The target was the 4Fe-4S Mo/W bis-MGD-type domain-containing protein from Eubacteriales.

Target sequence, possibly a single domain: MVRSMKRELTCIVCPMGCDLTAEIENGQVVSVTGNTCPRGAKYAEQECVHPERVLTTTAVTEDGGVLPVRTDSTVPREKLFDCMAEVNRQKVRLPITVGTVIIEHIAGTEANLIAAKNMERGK

Starting minibinder: GPSLKELLRILREAFDNGESAKPMVDEIAEVFAKYSERFAELAREQAEELSDEDFTLMTYNMTTDLLQ

Backbone model:
Amino acid sequence: MVRSMKRELTCIVCPMGCDLTAEIENGQVVSVTGNTCPRGAKYAEQECVHPERVLTTTAVTEDGGVLPVRTDSTVPREKLFDCMAEVNRQKVRLPITVGTVIIEHIAGTEANLIAAKNMERGK
Amino acid sequence: GPSLKELLRILREAFDNGESAKPMVDEIAEVFAKYSERFAELAREQAEELSDEDFTLMTYNMTTDLLQ
């Protein structure tokens, strides 16, 4: 089933303040009208699709292993790779229990990176 | 099979295009196993547990870790 919606917004890219209409199908902008320049269309696309999500990924442990980790709240999707770069700079000490905070305010967000599983030393 | 650098590119493109990397799980795990059986085992386990997008992100990061 195709889920579609319309969203109206005012472009703030320039002083003209165009009244934009974005058509969104299945979480994606499929058309923008009302813009007088391409930047207005791009602006509408970015404003209508601003997903946040929990990052689920891996961190390297001190012994060369791999620990599943996740954020404890959502982060902007556009920051996911910045978050992963910060995770990759960590060497996680073992043992560790699920929920232990590894990084506070990852990538300048309000989210913390936490262990997603218990892990013992020597594995 | 792909090198780690080729796999990284493939996974990033899959993420950017909204495509699932799960059909490649065996190929991904085989590449990982050359470096760490723990990485290969985790990839196979998580293909069953994670969403398509989460699996792609996790395997991308695991690939990055092995390149270091």
């Amino acid at each position: 089933m195709v889920r579609s919606m319309k969203r109206e917004l005012t472009c703030i890219v320039c002083p003209m303040g165009c009244d934009l209409t974005a058509e969104i199908e299945n979480g994606q902008v499929v058309s923008v009208t009302g813009n007088t320049c391409p930047r207005g269309a791009k602006y509408a696309e970015q404003e209508c699709v601003h997903p946040e999500r929990v990052l689920t990924t891996t961190a390297v442990t001190e012994d060369g292993g791999v620990l599943p980790v996740r954020t404890d709240s959502t982060v902007p999707r556009e920051k996911l790779f910045d978050c992963m770069a910060e995770v990759n700079r960590q060497k996680v000490r073992l043992p560790i229990t699920v929920g232990t905070v590894i990084i506070e305010h990852i990538a300048g967000t309000e989210a913390n990176l936490i262990a997603a599983k218990n892990m013992e030393r020597g594995k | 099979g792909p090198s780690l650098k080729e796999l990284l590119r493939i996974l990033r493109e899959a993420f950017d295009n909204g495509e699932s990397a799960k059909p490649m799980v065996d190929e991904i795990a085989e590449v990982f196993a050359k470096y760490s059986e723990r990485f290969a085992e985790l990839a196979r386990e998580q293909a069953e547990e994670l969403s398509d997008e989460d699996f792609t992100l996790m395997t991308y990061n695991m690939t990055t870790d092995l390149l270091q």

All structures and binding outcomes here were computational predictions, and none was measured.

The first candidate, Asp54Tyr in the binder's fourth helix, came out behind the starting design in the prediction. Asp54 had formed a salt bridge with the target's Arg53, which a neutral tyrosine could not do. Losing that pairing or adding a bulky ring may have hurt, but the candidate could not be placed reliably on the target. The starting design remained the reference.

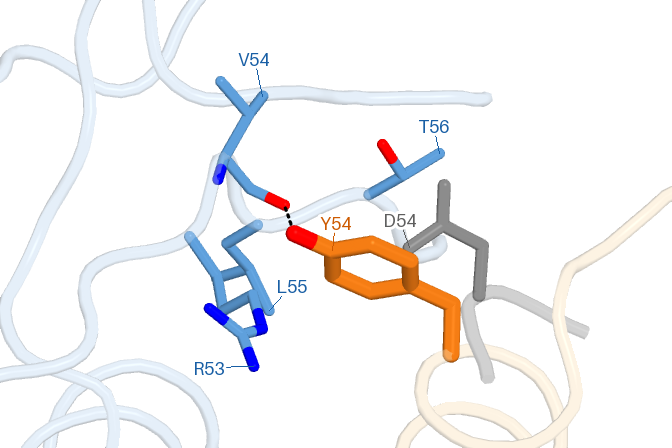
Asp54Tyr near the target's Arg53, Leu55 and Thr56, with the old side chain in gray, the new one in orange and target residues in blue. These views use one predicted model apiece and draw its polar contacts as dashes; the text goes by what most predictions agree on, which may be fewer bonds.

Met58His, a turn further along, made no appreciable difference to the prediction and was not kept. Methionine had rested against the target's Thr57 and Thr58, whereas histidine hydrogen-bonded to the backbone of neighboring Thr56. The binder also shifted, so that its Phe39 and Leu42 left the target's Val66 and its Asp54 lost the salt bridge. These losses may have offset the new bond.

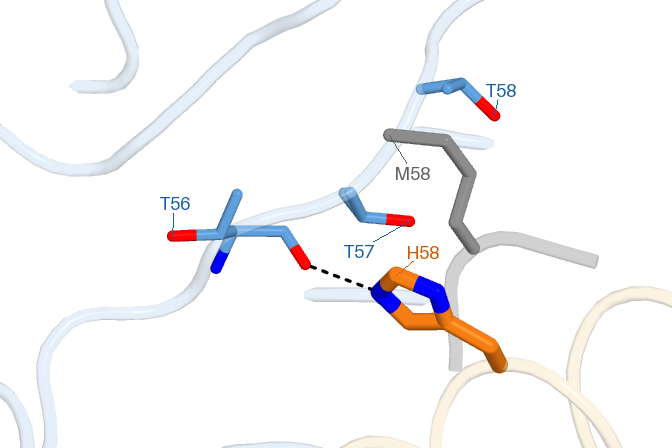
Met58His beside the target's Thr56, Thr57 and Thr58.

Leu57Asp was predicted to destabilize the complex. This fourth-helix leucine had nestled against Leu80, Phe81 and Met84, a hydrophobic patch on a target helix. No dependable binding mode emerged with aspartate, probably because a short, charged side chain would give up its surrounding water there and get little in return.

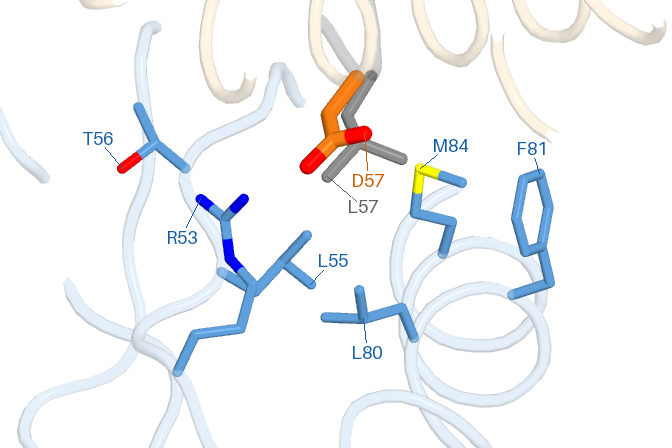
Leu57Asp, overlaid on the reference's pose, near the target's Leu80, Phe81 and Met84.

Asp65Arg, near the end of the same helix, was a predicted loss. Aspartate had lain against the target's Val60, and the much longer arginine may have been hard to accommodate there. The candidate's position on the target was too uncertain to confirm this.

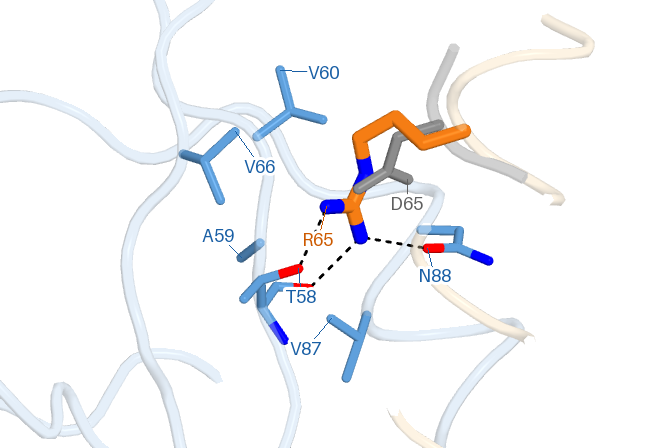
Asp65Arg with the target's Thr58, Val60 and Asn88.

With Met58Arg, the design fell behind in the prediction. Methionine had offered a flexible, nonpolar surface to Thr57 and Thr58 on a target strand. Arginine gave no trustworthy arrangement of the complex, perhaps because its large, charged tip suited that close packing poorly.

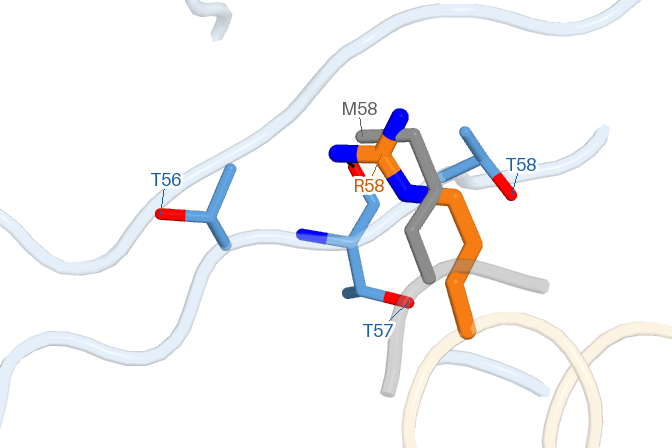
Met58Arg next to Thr56, Thr57 and Thr58 of the target.

In the binder's first helix, Arg12Trp was predicted to destabilize the complex. Arg12 had leaned on the target's Phe81. Although aromatic rings often pair well, the tryptophan candidate found no well-defined fit, which suggested that a broad, rigid ring could not stand in for a slender, flexible chain here.

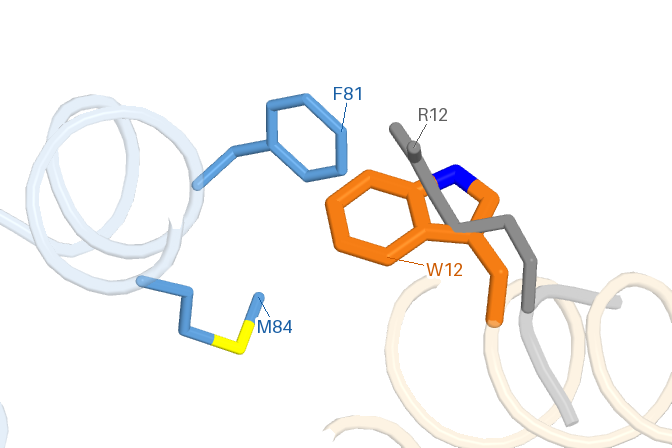
Arg12Trp by the target's Phe81 and Met84.

Glu45Asp, in the third helix, left the prediction essentially unchanged. Neither side chain made a lasting contact with the target, so shortening the residue while keeping its charge probably had little to disturb. The starting design was still the reference.

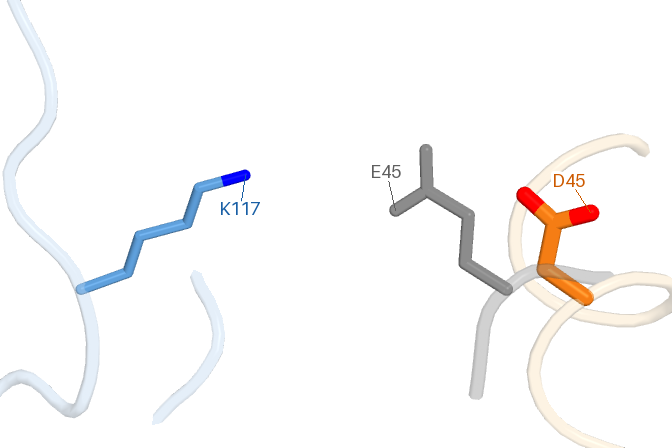
Glu45Asp shown with the target's Lys117.

Asn61Trp brought a predicted loss. From the fourth helix, Asn61 had hydrogen-bonded to the target's Thr57, Asn88 and Thr58 backbone while touching Met84. A small amide can both donate and accept hydrogen bonds in a tight space, and tryptophan was probably too large and too limited as a partner. Its own contacts could not be established.

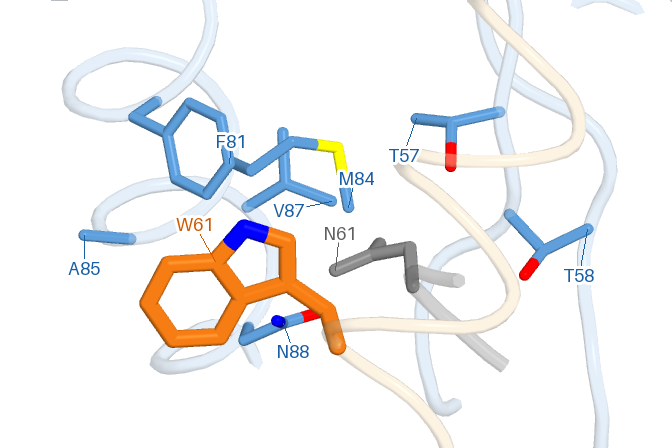
Asn61Trp among the target's Thr57, Thr58, Met84 and Asn88.

Arg38Glu, in the third helix, brought a large predicted gain. Arginine had only grazed the target from Asp63 to Val66, whereas glutamate settled against Gly65 and Val66 and hydrogen-bonded to the Val66 backbone. A carboxylate is a good acceptor for an exposed backbone NH, which may explain why it suited this strand.

Elsewhere, the binder's Met58 reached the target's Thr56, and its Asn61 added a hydrogen bond to Thr58. The binder's Phe15 lost touch with the target's Arg77 and Leu80, and its Glu53 stopped packing against Arg53 while keeping their salt bridge. This candidate became the reference.

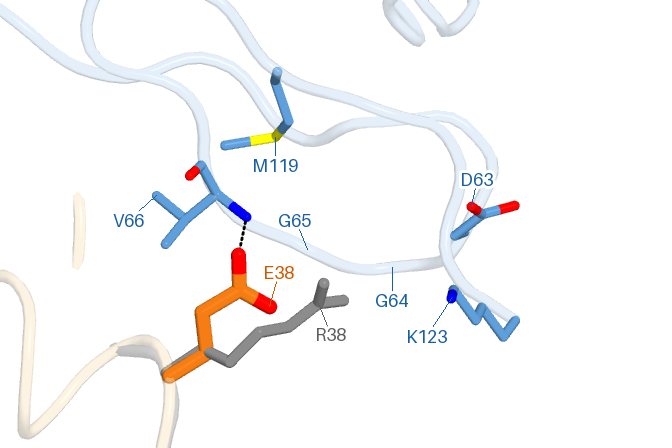
Arg38Glu alongside the target's Asp63, Gly64, Gly65 and Val66.

On that new background, Asn61Arg came out far behind in the prediction. Asparagine had been hydrogen-bonding to the target's Thr57, Thr58 and Asn88, and with arginine the binder had no convincing placement. Arginine is polar too, but its length and its inability to accept hydrogen bonds with its side chain probably made it a poor match for this network.

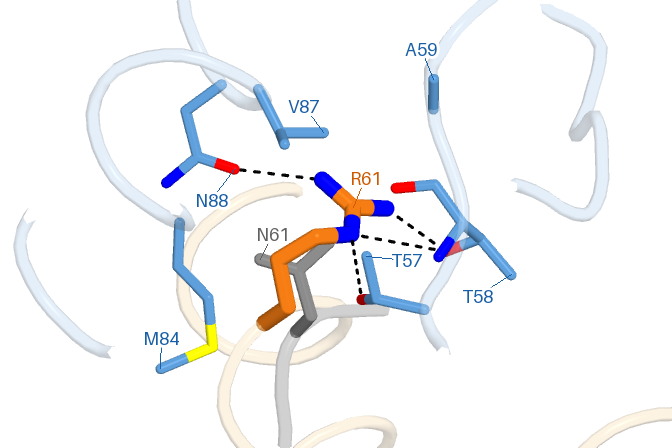
Asn61Arg with the target's Thr57, Thr58, Met84 and Asn88.

Asp65Gln was predicted to stabilize the complex. In the reference, aspartate had hydrogen-bonded to the target's Thr58 and touched Val60. Glutamine kept these interactions, packed against Thr58 and added hydrogen bonds to the Thr58 backbone and Asn88. Its extra reach and its ability to donate hydrogen bonds were the likely advantages. The binder's Asn61 gave up its bond to the Thr58 side chain, and Asp65Gln joined Arg38Glu in the reference.

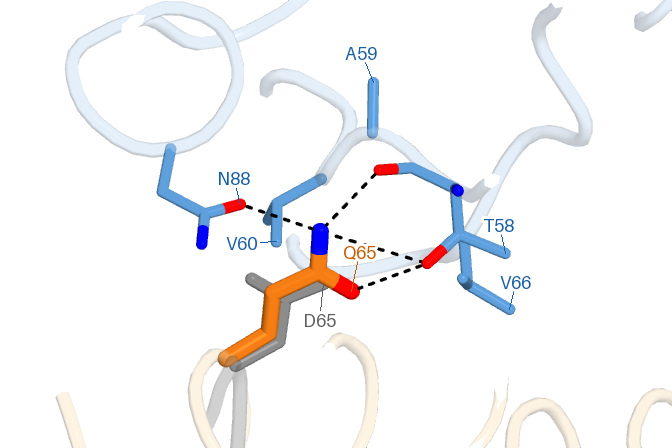
Asp65Gln beside the target's Thr58, Val60 and Asn88.

Leu50Ile, in a binder loop, finished level with the reference in the prediction. Leucine had only brushed the target's Thr56, while isoleucine sat against it, and the binder's Asp54 now did as well. The added contacts brought no evident benefit, and the replacement was not carried forward.

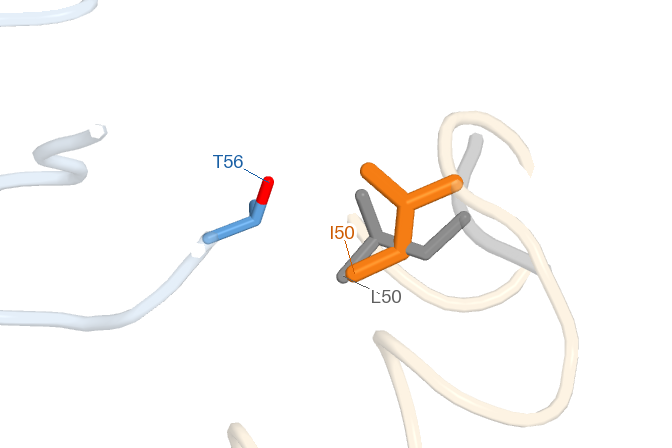
Leu50Ile next to the target's Thr56.

The predicted effect of Arg12Lys was negligible. Lysine lay against the target's Phe81 as arginine had, consistent with either long, flexible, positive side chain serving there. The binder's Leu57 picked up a contact with the target's Leu80, while its Asp54 lost the salt bridge to Arg53. The reference kept Arg12.

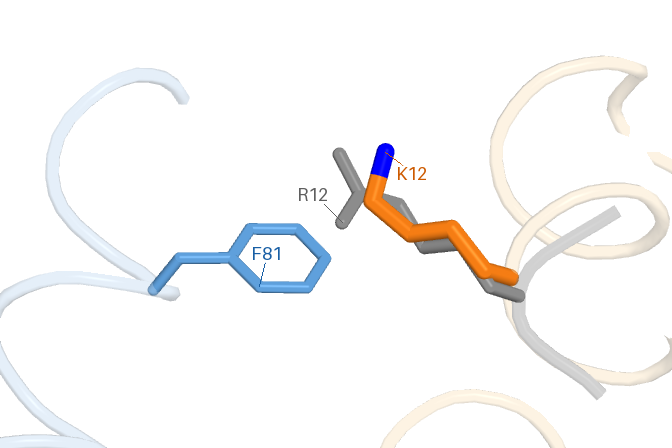
Arg12Lys beside Phe81 of the target.

Asn61Phe came out behind in the prediction. The ring packed against the target's Phe81 and Met84 but could not reproduce asparagine's hydrogen bonds. The binder's Leu57 also lost contact with both of those residues, and its Tyr60 lost Met84. Phenylalanine thus seemed to sacrifice a polar network only to compete for a surface that its neighbors had already covered.

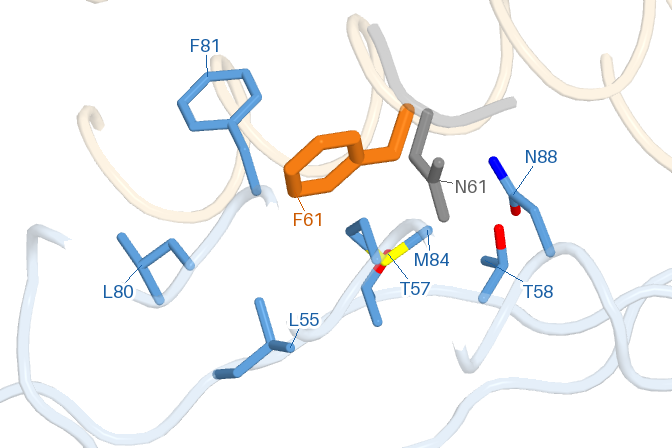
Asn61Phe among the target's Thr57, Thr58, Phe81, Met84 and Asn88.

Tyr60Glu, in the fourth helix, produced neither a predicted gain nor a loss and was not adopted. Tyrosine had rested on the target's Phe81 and Met84, which glutamate scarcely reached. The ring's packing was apparently dispensable, in contrast to position 57, where an acidic replacement facing the same patch had been unfavorable.

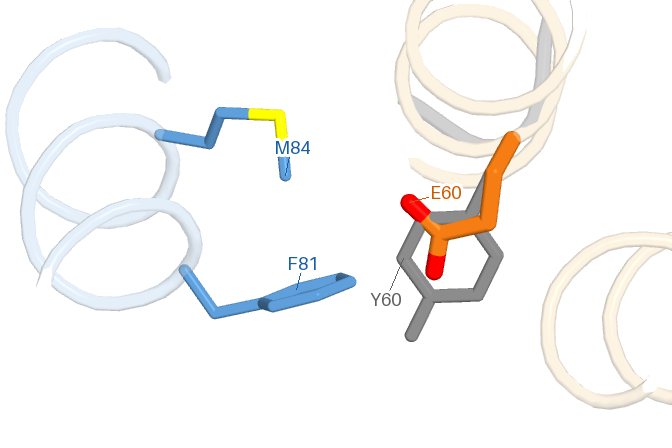
Tyr60Glu near the target's Phe81 and Met84.

Gln65Arg was predicted to destabilize the complex greatly. Arginine made the same kinds of contact as glutamine with the target's Thr58, Val60 and Asn88, but the whole binder moved. Its Glu38 came away from the target's Gly65 and Val66, losing the backbone hydrogen bond, while its Phe15 touched the target's Leu80 and formed a backbone hydrogen bond with Arg77. Making room for the longer side chain may have cost the binder its hold through Glu38.

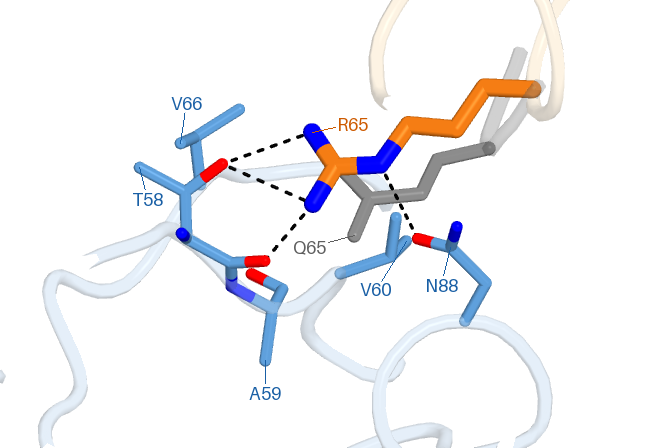
Gln65Arg with the target's Thr58, Val60, Val66 and Asn88.

The best design overall was Arg38Glu + Asp65Gln, which had a confidently modelled interface and came out far ahead of the starting design in the prediction.

Final sequence: GPSLKELLRILREAFDNGESAKPMVDEIAEVFAKYSEEFAELAREQAEELSDEDFTLMTYNMTTQLLQ

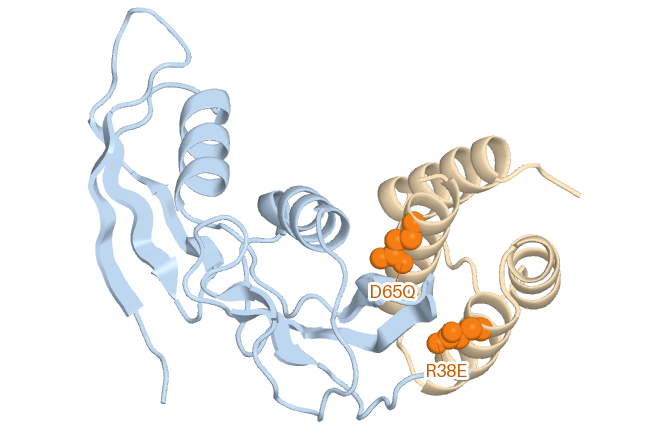
The final complex, with the target in pale blue, the binder in pale orange and the side chains from Arg38Glu + Asp65Gln as orange spheres.

Against this target, the predictions favored polar side chains sized to hydrogen-bond with the backbone of its strands. Glutamate at binder position 38 reached the target's Val66, while asparagine at 61 and glutamine at 65 each linked the target's Thr58 backbone with Asn88. Around them, the favored binder had a hydrophobic leucine at 57 against the target's Phe81 and Met84, an uncharged methionine at 58 along Thr56 to Thr58, and an aspartate at 54 facing Arg53. The binder's Phe15, Phe39, Leu42 and Met62 supplied further packing, and its Glu53 formed salt bridges, although none of these was varied.

The predictions disfavored aromatic rings or arginine at binder position 61, arginine at 58 or 65, aspartate at 57 and tyrosine at 54. Position 12 accepted a flexible arginine or lysine but not tryptophan, and positions 45, 50 and 60 tolerated the replacements tried. Good local contacts did not ensure a predicted gain, and the favored side chains made theirs while leaving the binder seated on the target's Val66.